The target was a response regulator from Clostridium perfringens.

Target sequence: MKSLLEIYSVGNYLYPGILIAQLDISAIECYKILSLLEEMKIVEKSFEEYCRECKKVNGKIHDSFAEIPEEIYCKFCGRQLDPIDDVIVIYRVIKDE

Starting minibinder sequence: RSYLLKQLVKIYRENKDALKAILKNGEPDEKKVKKFFERLERILKNYPYPPEPHMSPIDILIVAVENEELEIVLDVLEDIEARFQ

Predicted complex (target, then binder):
Amino acid sequence: MKSLLEIYSVGNYLYPGILIAQLDISAIECYKILSLLEEMKIVEKSFEEYCRECKKVNGKIHDSFAEIPEEIYCKFCGRQLDPIDDVIVIYRVIKDE
Amino acid sequence: RSYLLKQLVKIYRENKDALKAILKNGEPDEKKVKKFFERLERILKNYPYPPEPHMSPIDILIVAVENEELEIVLDVLEDIEARFQ
């Protein structure tokens, strides 16, 4: 984990789905690790719009689940996204340790 | 969809102080924790989408309930509650 964090600089995002595949760990193990890093103030949770139809991240990232607008659209296919379901949790690196 | 969130928030609000105290003090109240998870499981059972590697808050909640990870469940429910009010 520490050597992986050396690759990520402050301001970059950790994608749990990518980490799960790269580290060959379970989803729950991945989120437990990320929760610990957040408790240590190394990362900060964020919410990115994600189209379940395209299976593509849309690039618009919010600091909280609450602030995601009700009317959002996929930039690839134009489908109206559901702010409850068409969002993924990602983590921003805030501390270089 | 609105009903799902309202049910989750209601359960969270009814139990959050007691469950957070259990986590902080390390004193198990297995009956209360088990009952809490059972209520969440019944609500989440009707969620139509299977979890994907890129997980939404509800996807994380489902996995965390399945794995009995109370701290993660409470953290996710806090995010969900904030959207309601």

All structures and binding outcomes described here were computed predictions rather than measurements.

## Trial 1: R1M

The binder's N-terminal R1 packed against target D82 and D85 and formed salt bridges with both. With R1M, the design was predicted to bind more tightly and became the baseline. M1 gave up the salt bridges and rested on target I84. Ion pairs at an exposed chain end compete with water, so they may have been worth little.

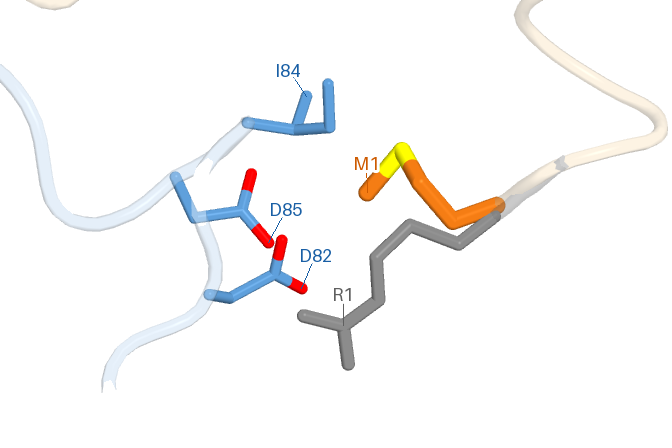
R1M is shown near target D82, I84 and D85, with the old side chain in gray, the new one in orange and target residues in blue. Throughout, dashed lines are the polar contacts of just the one model drawn; some don't hold up in repeat predictions, and the text doesn't count them.

## Trial 2: I80R

I80, in the binder's fourth helix, lay against target F65. The I80R mutation was predicted to bind far more weakly and was discarded. The variant could not be placed reliably on the target, so its contacts were unknown. A long, charged side chain probably fitted poorly into a nonpolar site beside the phenylalanine ring.

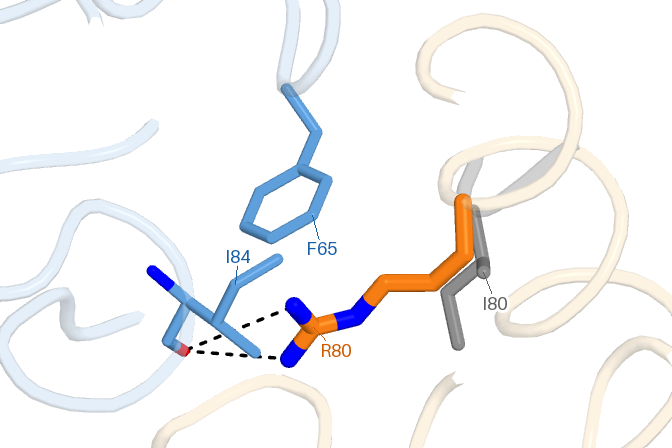
I80R is shown with target F65 and I84.

## Trial 3: E69K, V76I and D79G

Binder loop residue E69 touched target I28 and K32, forming a salt bridge with the lysine. In the fourth helix, V76 had no consistent target contact, while D79 paired with target K45 and packed against F47.

The triple mutant was predicted to bind much worse, and the baseline stood. K69 made no lasting contact, I76 only grazed target K45, and G79 only grazed F65 and A66. Both salt bridges disappeared, as did one between binder E52 and target K55. Charge reversal near a lysine and a helix-weakening glycine were plausible causes, but neither was tested alone.

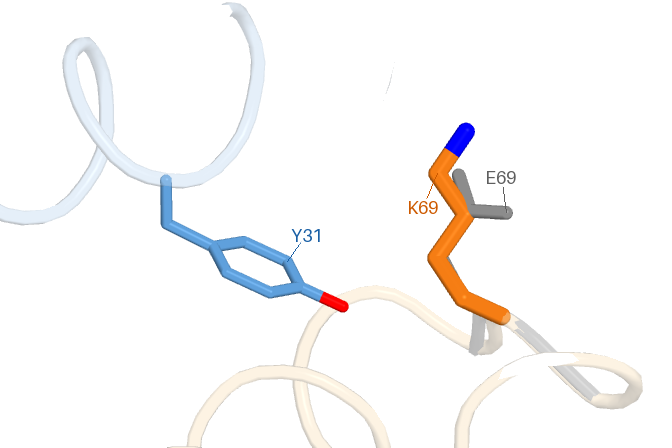
E69K is shown with target Y31, with the old binder superimposed on the new pose.

## Trial 4: Y49N, H54I and M55I

These mutations fell in the loop before the binder's third helix. Y49 packed against target D85, H54 lay on Y50 and I88, and M55 made a backbone-to-backbone hydrogen bond with V89.

Together they were predicted to bind far more weakly and were not kept. N49 lost touch with the target, and I54 retained Y50 but not I88. I55 kept the backbone bond and touched target Y31, while neighboring binder S56 came away from V87. The loop may have sat less well along the target's strand, though no single mutation could be blamed.

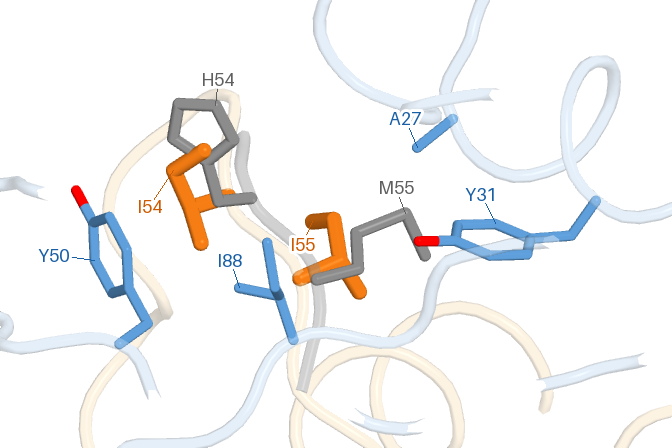
M55I and H54I are shown with target A27, Y31, Y50 and I88.

## Trial 5: Y49E, H54N and M55K

The same loop residues were replaced: Y49 from its place on target D85, H54 from Y50 and I88, and M55 from its backbone pairing with V89. This combination was predicted to bind worse, leaving the baseline unchanged.

E49 made no consistent contact. N54 kept target I88 and hydrogen-bonded to the backbone of G17, but lost Y50. K55 preserved the backbone pairing and touched target Y31. The new contacts apparently did not make up for removing the aromatic side chains at binder positions 49 and 54, although the effects were not separated.

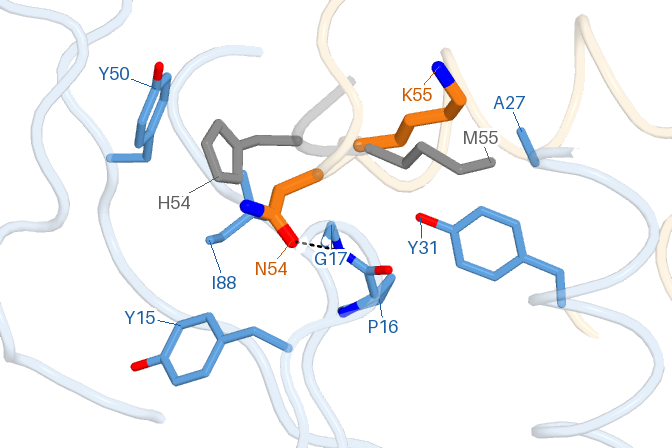
M55K and H54N are shown with target Y15, P16, G17, A27, Y31, Y50 and I88.

## Trial 6: R83N

R83, near the end of the binder's fourth helix, hydrogen-bonded to the backbone of target F65, A66 and I68. It also packed against those residues and P83, and formed a salt bridge with E70.

R83N was predicted to bind much more weakly and was rejected. Asparagine retained only the packing and hydrogen bond with target A66. It probably lacked the reach and positive charge that let arginine engage several backbone carbonyls and a carboxylate at once.

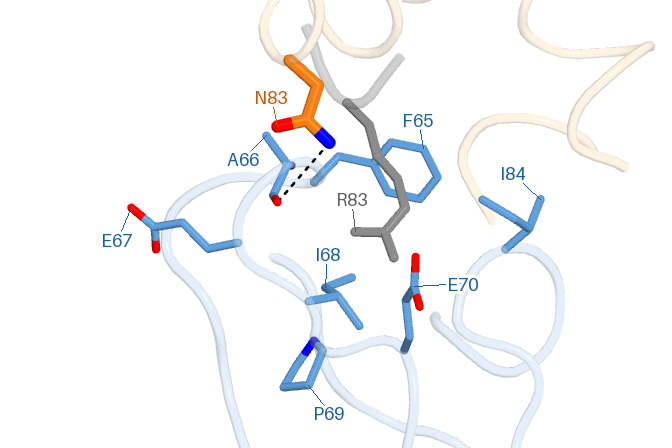
R83N is shown with target F65, A66, E67, I68, P69, E70 and I84.

## Trial 7: M55V

Binder M55, whose backbone paired with target V89, was now changed alone. The valine variant was predicted to bind more weakly than the baseline and was dropped. V55 kept the backbone bond and touched target Y31, but binder H54 lost target I88 and binder S56 lost V87. Branching close to the backbone may have shifted the loop, which would also fit the isoleucine in trial 4.

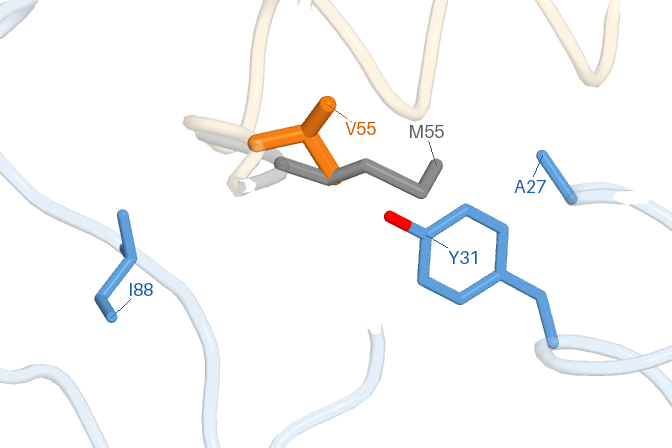
M55V is shown with target A27, Y31 and I88.

## Trial 8: M1S

Binder M1 rested on target I84. After the M1S mutation, the design was predicted to bind better and replaced the baseline. S1 had no persistent target contact, and binder I58 also lost its contact with I84. The contacts therefore did not explain the gain, although the results at position 1 suggested that neither a charge nor a large side chain was needed there.

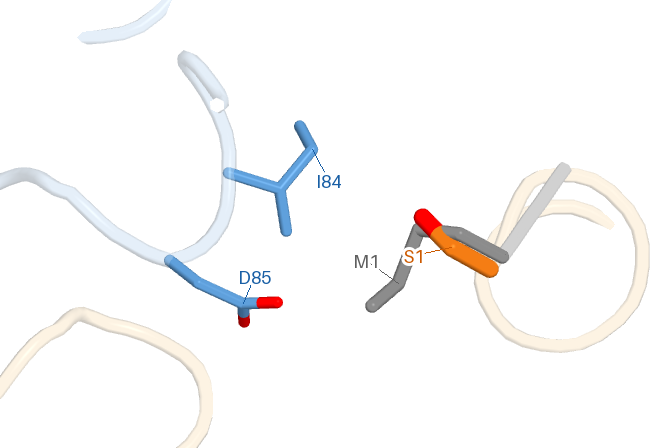
M1S is shown with target I84 and D85.

## Trial 9: K32R

The binder's own K32, in its second helix, made no regular contact with the target. K32R was predicted to bind about as tightly as the baseline and was not adopted. The arginine also stayed clear of the target, as might be expected for a swap that preserved charge outside the interface.

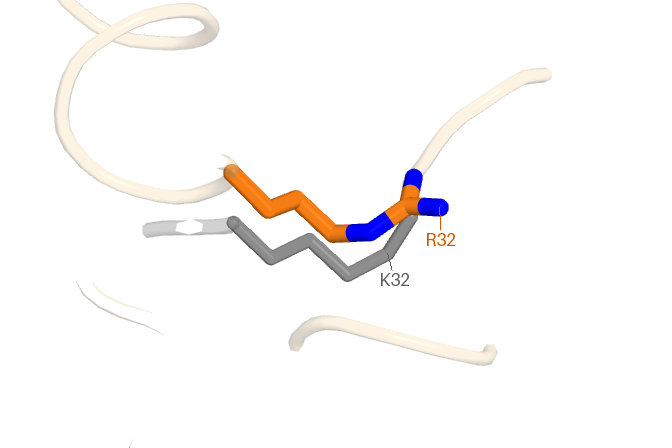
Binder K32R is shown, with no target residue near enough to be drawn.

## Trial 10: A82L

A82, in the binder's fourth helix, only brushed target A66. Predicted binding was essentially unchanged by A82L, so alanine stayed. Leucine made the same marginal contact, while contacts in the binder's loop from Y47 to H54 were both gained and lost. The larger side chain apparently found no pocket to fill.

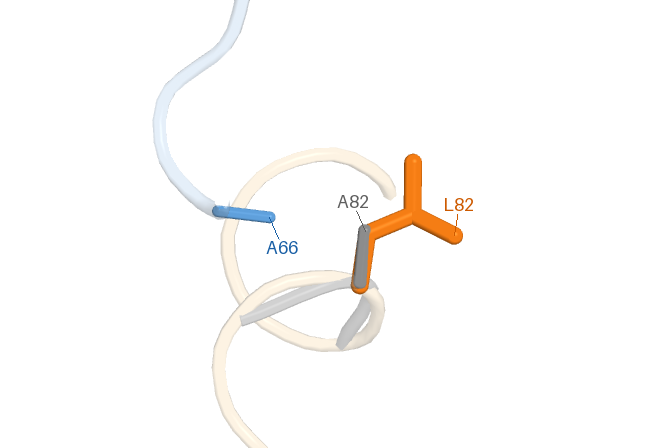
A82L is shown with target A66.

## Trial 11: E52A

Binder loop residue E52 had no stable target contact in this baseline. The E52A variant was predicted to bind neither better nor worse and was set aside. Alanine made no stable contact either. The salt bridges that E52 formed in some other models were thus probably dispensable.

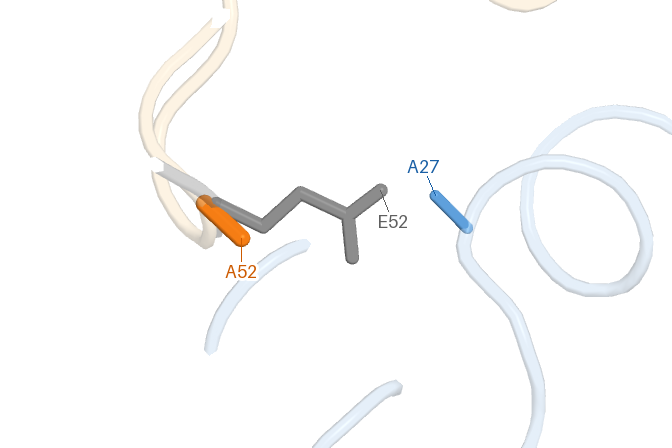
E52A is shown with target A27.

## Trial 12: E52I, S56A and E69D

Binder E52 lacked a regular partner, S56 lay against target V87, and E69 touched target I28 and K32, pairing with the latter's charge. With all three mutations, the design was predicted to bind worse, and the baseline was retained.

I52 barely reached target R52, A56 touched D85 as well as V87, and D69 kept I28 and the salt bridge. Elsewhere, binder P53 left target G17, and binder H54 lost a backbone hydrogen bond to target R52. Those same losses had accompanied no change in trial 10, so the contacts offered no clear explanation.

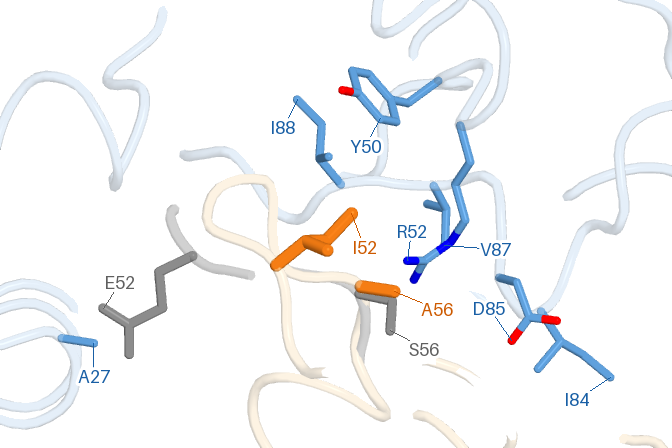
S56A and E52I are shown with target A27, Y50, R52, I84, D85, V87 and I88.

## Trial 13: M55H, E69S and D75E

In this baseline, binder M55 packed against target Y31 and kept its backbone bond to V89, while E69 touched target I28 and formed a salt bridge with K32. D75, in the fourth helix, paired with target K45 but sat near the like-charged E38.

The resulting design was predicted to bind more tightly, and all three mutations were carried forward. H55 preserved the methionine's contacts and added a hydrogen bond to target Y31. S69 kept I28 but lost the salt bridge. E75 traded the K45 pairing for a hydrogen bond to target S35 and no longer sat close to E38. Binder I72 also gained contact with target I28. The new hydrogen bonds and reduced repulsion may have outweighed the lost salt bridges, but the gain belonged to the set as a whole.

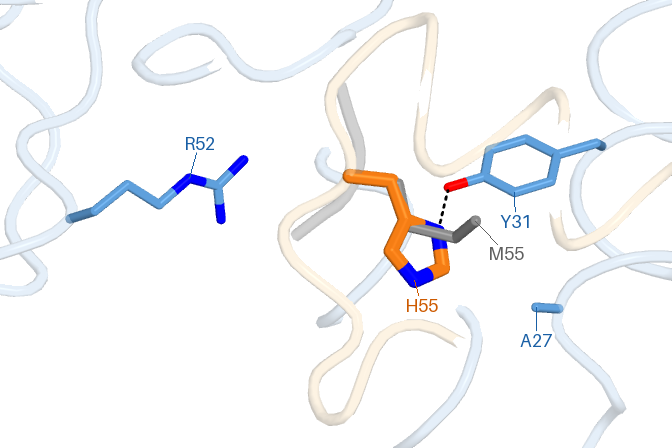
M55H is shown with target A27, Y31 and R52.

## Trial 14: V63I

V63, in the binder's third helix, packed against target I28. The V63I mutation was predicted to bind about equally well and was not taken forward. Isoleucine reached target A27 in addition to I28, but binder I72 lost contact with Y31. The small changes in packing may have canceled out.

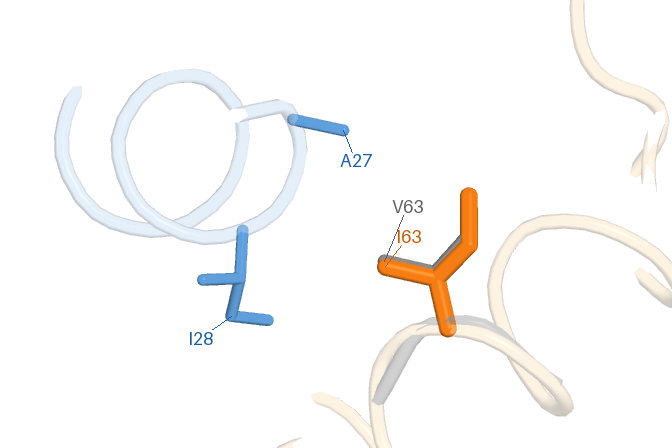
V63I is shown with target A27 and I28.

## Trial 15: I22Q, P57L and V63I

I22, in the binder's first helix, had no consistent target contact. In the third helix, P57 sat against target F47, F65 and V89, and V63 against I28. The combination was predicted to bind much like the baseline, which remained in place.

Q22 stayed out of the interface, L57 touched the same residues as proline, and I63 again added target A27. Elsewhere, binder E75 gained a salt bridge with target K45, while binder I72 lost I28 and Y31. The hydrophobic patch seemed to accept leucine, at least in this combination.

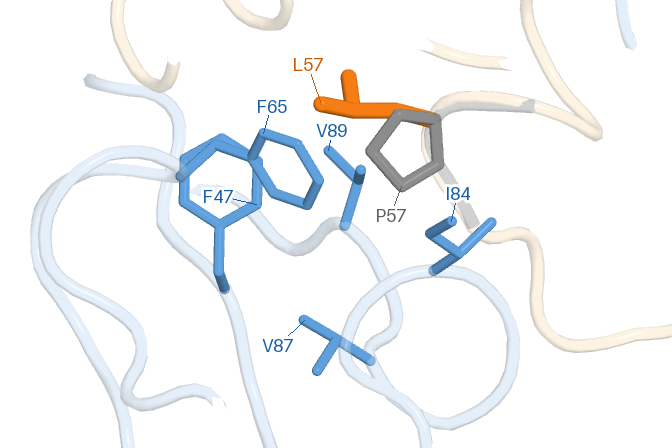
P57L is shown with target F47, F65, I84, V87 and V89.

## Trial 16: P53G

Binder loop residue P53 packed against target G17. With P53G, predicted binding hardly changed, and proline was retained. Glycine only skimmed G17, and binder H54 lost its backbone bond to target R52. However, H54 gained contact with target Y15, and binder Y47 hydrogen-bonded to D85. The loop appeared able to exchange one set of peripheral contacts for another.

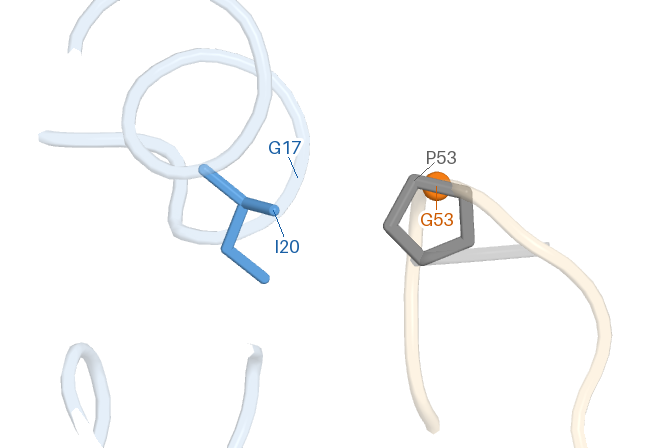
P53G is shown with target G17 and I20.

## Final design and target preferences

The best design came from trial 13 and carried R1S, M55H, E69S and D75E. It was predicted to bind far more tightly than the starting design, with a confidently modelled interface.

Final sequence: SSYLLKQLVKIYRENKDALKAILKNGEPDEKKVKKFFERLERILKNYPYPPEPHHSPIDILIVAVENESLEIVLEVLEDIEARFQ

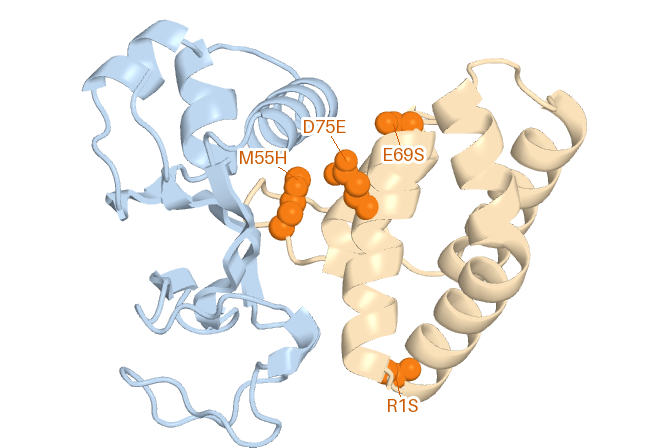
The final complex is shown with the target in pale blue, the binder in pale orange and side chains that differ from the start as orange spheres.

The predictions most clearly favored arginine at binder position 83, reaching target E70 and the backbone of F65, A66 and I68. They also favored isoleucine over arginine at position 80, although I80 was not itself a steady contact in the final model. Nonpolar side chains at binder positions 57, 60, 63 and 72 covered target I28, Y31, F47, F65 and V89, and enlarging those at 57 and 63 brought no benefit. Binder D59 and D79 supplied acidic partners for target R52 and K45, though neither was tested alone.

In the binder's loop, the preferred arrangement placed H54 on target Y50 and paired the backbone of residue 55 with V89. Histidine at 55, hydrogen-bonded to target Y31, was favored as part of a set with serine at 69 and glutamate at 75. Position 1 did best with a small, neutral residue, while positions 32, 52, 53 and 82 tolerated the single mutations tried.

The predictions argued against shortening R83 to asparagine, placing arginine at 80 or putting valine at 55. With less certainty, since they came from combined mutations, they also disfavored replacing the aromatic residues at 49 and 54, and introducing lysine at 69 together with glycine at 79.